Reworking a two-helix minibinder against a Solanaceae RING-type domain protein

The target is a RING-type domain-containing protein from Solanaceae, and the sequence used may be only one domain of it. RING domains are small, zinc-binding folds, many of which help attach ubiquitin to other proteins.

Target sequence: MDFNFQLLTTVTTTATTIFIICGIKLRWFRPENRLPPPFTVDNDYNGDSFCAVCLNDVIGGENCRKLPKCGHVFHEECVDTWLQCNWTCPLCRRQVTNDLPKRQD

The binder is a 74-residue minibinder with a loop at its start and two helices that face the target.

Starting design: NNSPEFEGLTKEELIEKLIFLIQFREQQINNIIKVITLTGGESPRATEKIDMLKKMIEISEEMIEEVIEKIKEQ

The two are predicted to dock like this:
Amino acid sequence: MDFNFQLLTTVTTTATTIFIICGIKLRWFRPENRLPPPFTVDNDYNGDSFCAVCLNDVIGGENCRKLPKCGHVFHEECVDTWLQCNWTCPLCRRQVTNDLPKRQD
Amino acid sequence: NNSPEFEGLTKEELIEKLIFLIQFREQQINNIIKVITLTGGESPRATEKIDMLKKMIEISEEMIEEVIEKIKEQ
């Protein structure tokens, strides 16, 4: 029970800089798109899937993202770089979500 | 309507997207070269990789043309 009190006091004294950075990151990472979370490939996976972006095979323990409309699978890092700028699948150009991307006005 | 992801972007944002798309296309072209040089390019798996890379190149080329058109409209 005292665990939370110690954690709070530690966070308060060292966290002023961390809170500023985390506040900026939280604003940047506000979930404005509703993509399904990435998944981790099972460690015993032995299929022949590969990420078309980097050409590397999908290996157990890697984090991947399956795009919800088209079902194409990529490494999370590979497709998220594309998705920062484009709301379509890089392999078929289908919209990633049902909602069209919209400028924030 | 043709390119909803490019609607409302400034000229500067369109130029940044154009640079990104050109770099992405070049990466996929180099990936085709890599598949051919490492594997010979003829196995069913190499053919599958090359076909996917060609599709990604075609899509990026379509997007490049659309971005250029949007820049010209500015």

The site has a nonpolar center flanked by charge. Target W82 lies in a helix, while target F50, A52, V53, L55, P90 and L91 lie in loops. Target D48 and D57 supply negative charge on one side, and target R93 and R103 supply positive charge on the other. In the starting model, the binder's F20, L21 and F24 pack against target W82, its M52 and M56 cover the loop residues, its R45 pairs with target D57, and its E5, E62 and E66 pair with target R93. Every structure and every verdict on binding here was computed; nothing was tested at the bench.

Each round below was compared with the template, meaning the best design up to that point.

1. Round 1 made the substitutions M56R + E62A, both in helix 2. The pair is predicted to be severely harmful, so the starting design remained the template. M56 had packed on target A52, V53, P90 and L91, and E62 had formed a salt bridge with target R93. The variant's placement was too uncertain to assign new contacts. A likely reason is that arginine put charge into a nonpolar pocket, but the loss of the acid at 62 may also have contributed.

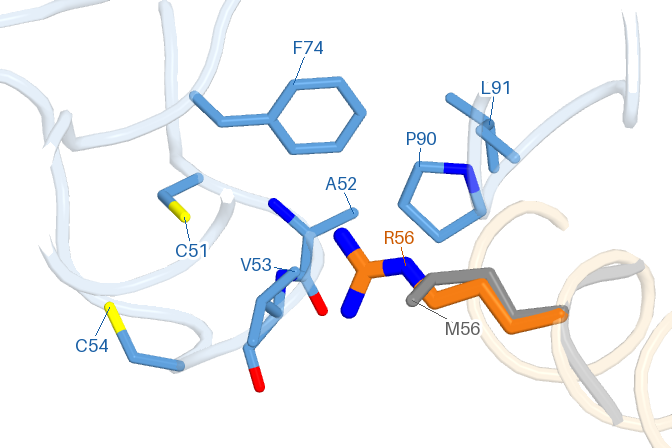
Close-up of M56R laid onto the earlier design's pose, with the old side chain in gray, the new one in orange and target residues C51, A52, V53, C54, F74, P90 and L91 in blue. In every panel, a dashed line is a polar contact in that particular model; some don't hold up in repeat predictions, and the text doesn't count them.

2. Round 2 made M56I + M63Q, again in helix 2. The variant is predicted to bind more weakly, and the template was kept. I56 still packed on target A52 and L91 but lost V53 and P90. Q63 held on to target R93 but gave up W82 and N86, and K17 lost its hydrogen bond to target N86. Reduced nonpolar contact probably explains the drop, though the two changes cannot be separated.

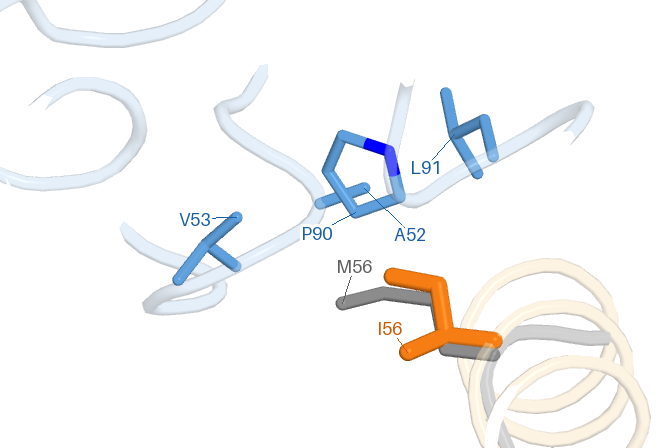
Close-up of M56I, with the old binder laid onto the new pose and target residues A52, V53, P90 and L91 shown.

3. Round 3 made E7D in the first loop + E58K in helix 2. Together they are predicted to be helpful, and both were carried into a new template. The contacts do not say why: E7 had only grazed target R103, D7 had no lasting contact, and position 58 touched nothing on the target before or after.

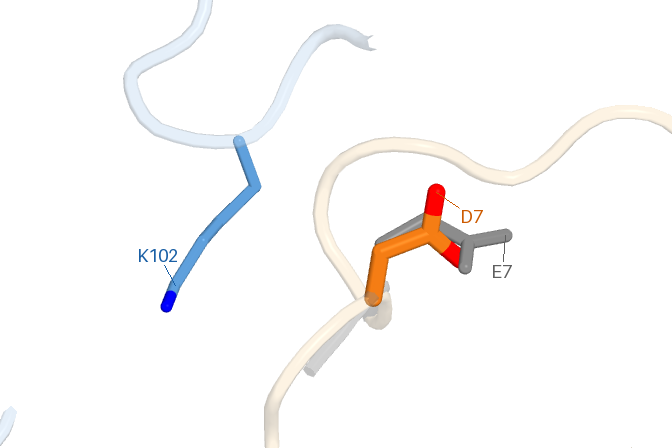
Close-up of E7D, with the old binder laid onto the new pose and target residue K102 shown.

4. Round 4 made one substitution, I59V, in helix 2. It is predicted to bind more tightly, and V59 joined the template. I59 had packed on target L91, C92 and R93; V59 packed on P90, C92 and R93. Elsewhere, F20 lost its contact with target T81, and N31 lost its hydrogen bond to the backbone of target V53. The contact changes do not account for a gain, although the smaller side chain may simply fit better.

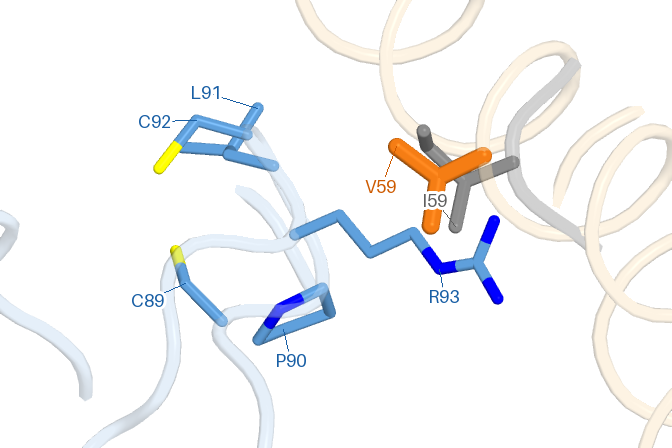
Close-up of I59V, with target residues C89, P90, L91, C92 and R93 shown.

5. Round 5 made E13N in helix 1 + M56R in helix 2. The combination is predicted to bind far more weakly, and the template stood. E13 had made only light contact with target K25 and L26, whereas M56 had packed on target A52, V53, P90 and L91. No new contacts could be assigned with confidence. Charge placed against that nonpolar surface is again the likelier cause, but E13N was never tried without it.

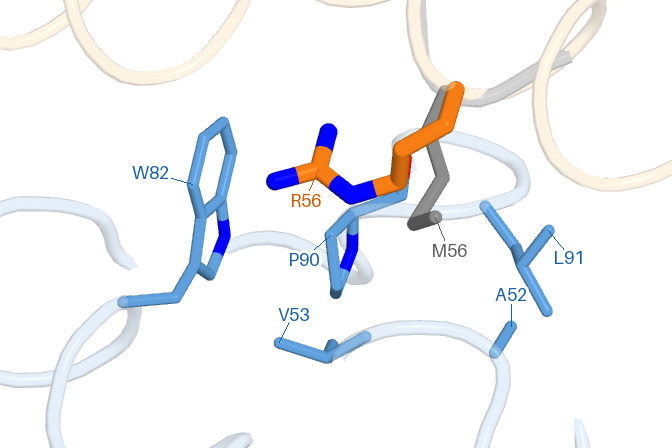
Close-up of M56R laid onto the earlier design's pose, with target residues A52, V53, W82, P90 and L91 shown.

6. Round 6 made E16D in helix 1 + E42K in the loop between the helices. The pair is predicted to be harmless, with no clear change, so neither was adopted. E16 had lightly touched target C22, and D16 instead formed a salt bridge with target K25. Position 42 stayed clear of the target. F24 also gained packing on target P90, and N31 regained its hydrogen bond to the backbone of target V53, yet these additions brought no predicted benefit.

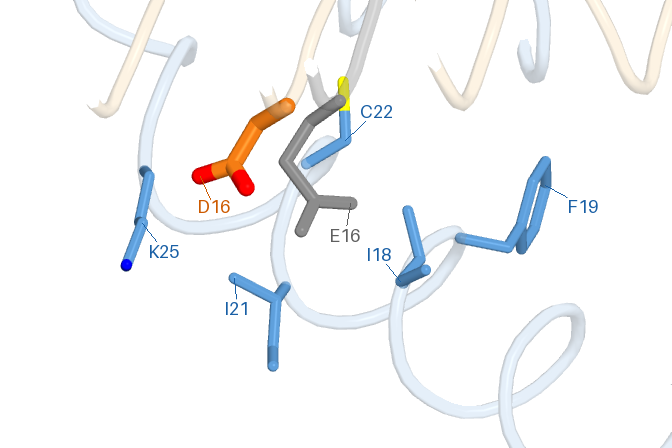
Close-up of E16D, with target residues I18, F19, I21, C22 and K25 shown.

7. Round 7 made Q28R in helix 1 + R45K in helix 2. Predicted binding was essentially unchanged, and the template stayed. R45 had hydrogen-bonded to the backbone of target D48, packed on F50 and paired with D57. K45 gave up the first two contacts but formed salt bridges with both target D48 and D57. Position 28 made only slight contact throughout. Keeping a positive charge beside two acids plausibly explains why little changed.

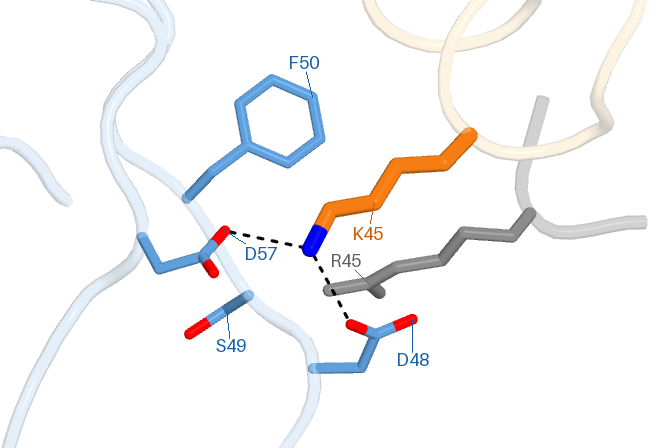
Close-up of R45K, with target residues D48, S49, F50 and D57 shown.

8. Round 8 made E16D in helix 1 + T47I in helix 2. This pair, too, is predicted to be neutral, and it was not carried forward. D16 again exchanged a light touch on target C22 for a salt bridge with target K25, while position 47 had no lasting target contact with either residue. The new charge pair may simply be worth little here.

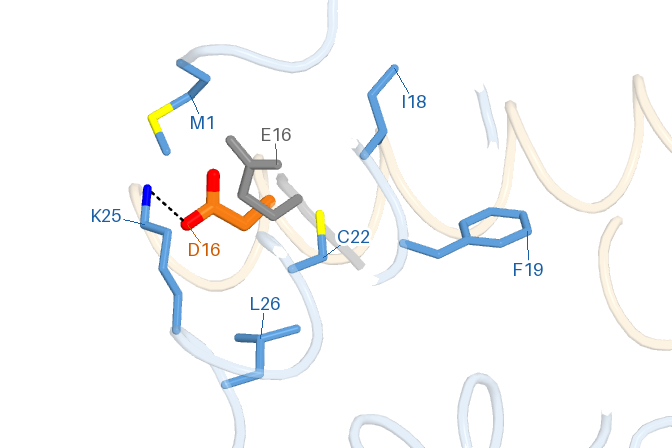
Close-up of E16D, with target residues M1, I18, F19, C22, K25 and L26 shown.

9. Round 9 made K17L in helix 1 + R45V in helix 2. The variant is predicted to bind more tightly, and both substitutions entered the template. K17 had packed on target L26 and hydrogen-bonded to N86 and to the backbone of C85; L17 packed on target W28 instead. V45 lost all of R45's contacts with target D48, F50 and D57. The binder also shifted, bringing L9 onto target R103 and E13 onto target W28. Leucine's nonpolar side chain suits a tryptophan, which may have outweighed the lost polar contacts, but the shift and the paired change leave the cause open.

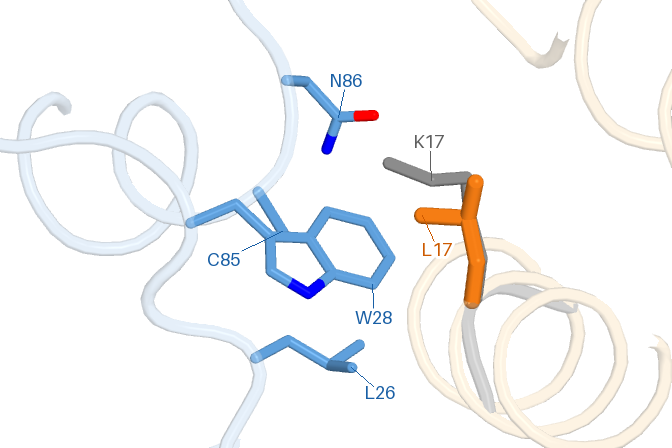
Close-up of K17L, with the old binder laid onto the new pose and target residues L26, W28, C85 and N86 shown.

10. Round 10 made L9M in the first loop + Q23E in helix 1. No clear change is predicted, and the template was retained. M9 kept L9's packing on target W28 and R103, as might be expected from one nonpolar side chain replacing another. E23 packed on target I18, which Q23 had only brushed.

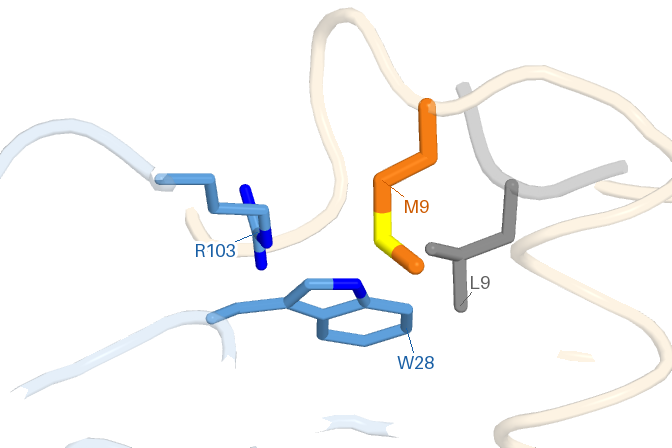
Close-up of L9M, with target residues W28 and R103 shown.

11. Round 11 made E26D alone, in helix 1. It is predicted to be harmless and was not adopted. Neither residue had a lasting target contact, and the negative charge was preserved, so a flat result is unsurprising. M56 regained packing on target P90, without visible benefit.

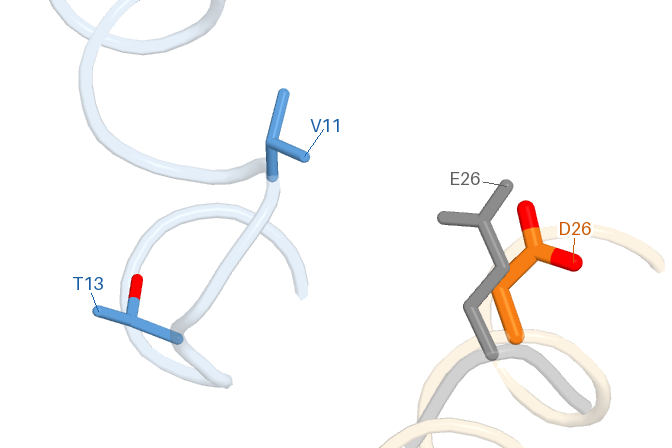
Close-up of E26D, with target residues V11 and T13 shown.

12. Round 12 made Q27R in helix 1 + V59Y in helix 2. Together they are predicted to be severely harmful, and the template held. Q27 had hydrogen-bonded to the backbone of target V53, and R27 touched nothing. Y59 still packed on target C92 and R93 and exchanged P90 for L91. Tyrosine may be too bulky for position 59, but the contacts alone do not show this, and Q27R could share the blame.

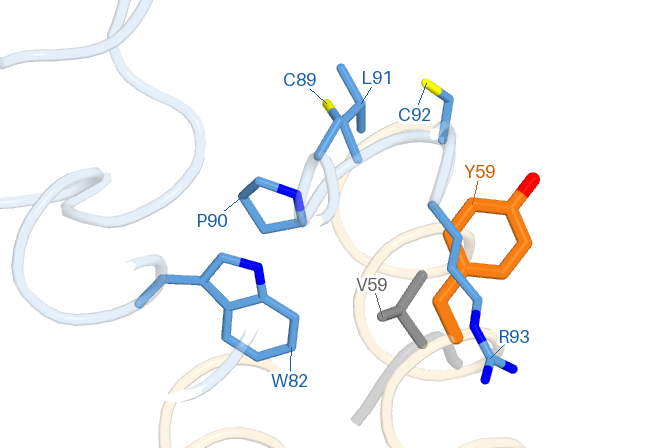
Close-up of V59Y, with target residues W82, C89, P90, L91, C92 and R93 shown.

13. Round 13 made E13Y + Q28E, both in helix 1. The pair is predicted to bind far more weakly, so the template did not change. On paper Y13 looked richer: it packed on target L26, W28 and R103 and hydrogen-bonded to W28, where E13 had packed on W28 alone and sat near the like-charged target D105. E28, however, lost Q28's hydrogen bond to the backbone of target V53. That loss hardly seems enough to explain so large a drop, which remains unexplained.

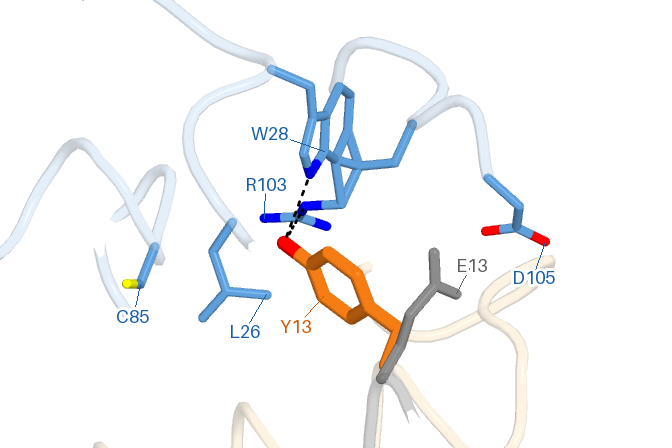
Close-up of E13Y, with target residues L26, W28, C85, R103 and D105 shown.

14. Round 14 made L9G in the first loop + K55R in helix 2. The result is predicted to be severely harmful, and the template was kept. G9 lost L9's packing on target W28 and R103, whereas R55 still packed on target L91, as K55 had. The missing side chain at position 9 is therefore the likelier cause, though the two changes were not separated.

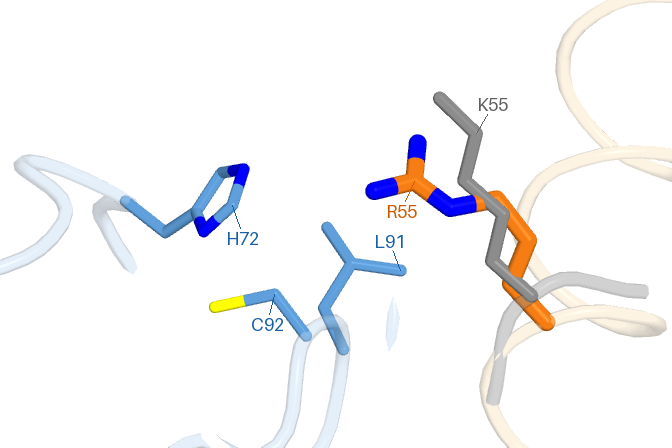
Close-up of K55R, with target residues H72, L91 and C92 shown.

15. Round 15 made F6L in the first loop + E62D in helix 2. The variant is predicted to be harmful, and neither change was carried forward. E62 had formed a salt bridge with target R93, which D62 merely grazed. L6 kept a light touch on target R103 but lost the one on R93. Aspartate's shorter side chain may explain the lost salt bridge, but F6L could also have contributed.

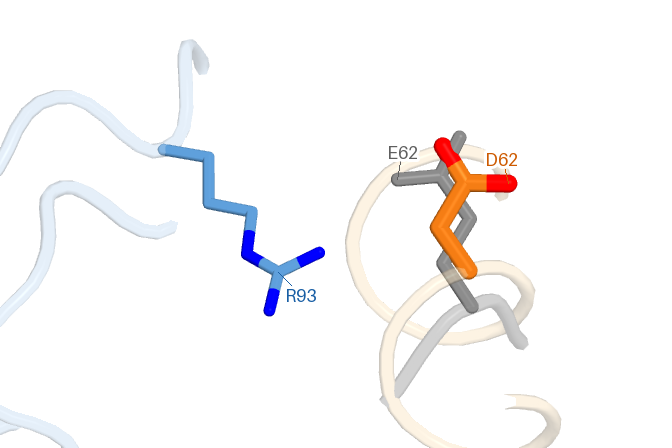
Close-up of E62D, with target residue R93 shown.

16. Round 16 made E16D + Q23L, both in helix 1. Predicted binding was about the same, and the template stayed. D16 kept E16's packing on target L26 and added a salt bridge with K25, while L23 packed on target I18. As before, extra contacts at this edge did not translate into a predicted gain.

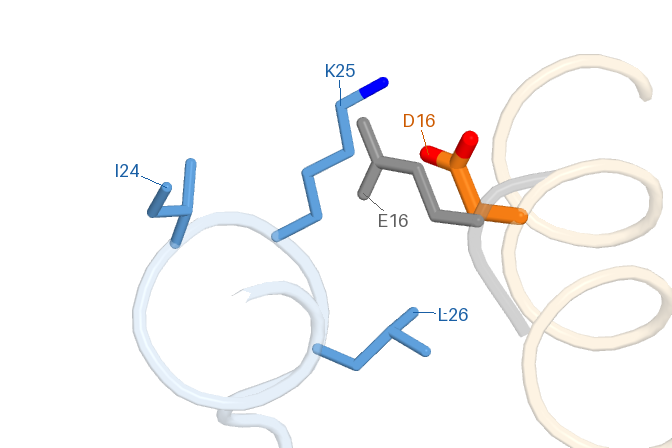
Close-up of E16D, with target residues I24, K25 and L26 shown.

17. Round 17 made K34P in helix 1 + V45K in helix 2. The pair is predicted to be helpful, and both were adopted. V45 had touched nothing, whereas K45 formed a salt bridge with target D57 and packed on D48, with a hydrogen bond to that residue's backbone. Position 34 had no lasting contact either way. Positive charge beside these acids is a sensible reason for the gain, but K34P may have contributed too.

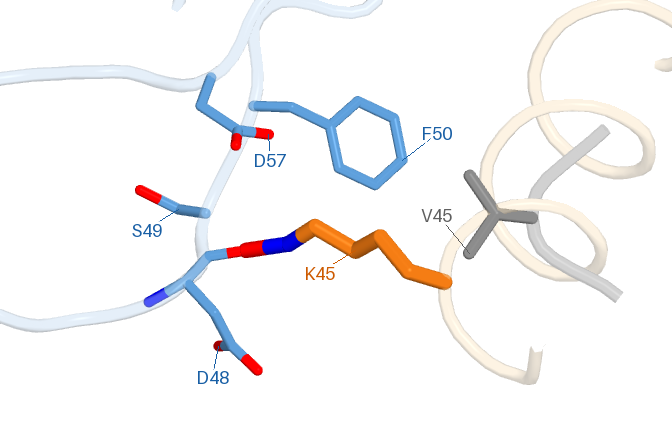
Close-up of V45K, with target residues D48, S49, F50 and D57 shown.

The round 17 variant finished as the best design. It differs from the start by E7D, K17L, K34P, R45K, E58K and I59V, and is predicted to bind far more tightly.

Final design: NNSPEFDGLTKEELIELLIFLIQFREQQINNIIPVITLTGGESPKATEKIDMLKKMIKVSEEMIEEVIEKIKEQ

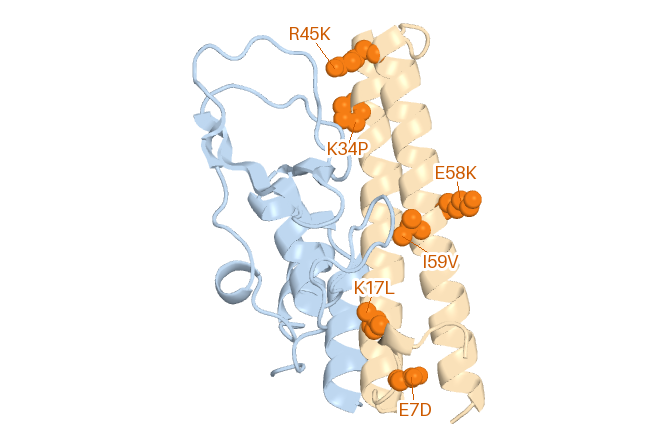
The whole final complex, with the target in pale blue, the binder in pale orange and the side chains that differ from the start as orange spheres.

What this target wants from a binder, as far as the predictions go, is a nonpolar core with charge matched at its edges. At position 56, facing target A52, V53, P90 and L91, they favor methionine: both pairs containing arginine fared very badly, and the pair containing isoleucine also lost ground. Methionine at 63, against target W82, looks worth keeping, though glutamine was tried only alongside M56I. Position 59 favors a small aliphatic side chain. Valine helped on its own, while tyrosine appeared in a very harmful pair.

Near target W28, the predictions favor leucine at 17 and leucine or methionine at 9; glycine at 9 is best avoided. The binder's F20, L21 and F24 against target W82, and its M52 against target F50, A52 and L91, also carry much of the modelled interface, but they were never varied.

At the edges, lysine or arginine at 45 suits target D48 and D57, although valine was tolerated when it arrived with K17L. Acids suit target R93: E5 and E66 pair with it in the final model. Glutamate at 62 also seems the safer choice, since both pairs that replaced it did worse, even though its salt bridge is absent from the final model. Position 13 is best left as glutamate, because asparagine and tyrosine both appeared in very harmful pairs, for reasons the contacts leave unclear.

Finally, more contacts did not reliably mean better predicted binding. The salt bridge from D16 to target K25 formed three times without a gain, while the helpful pair E7D + E58K made no lasting contact at all.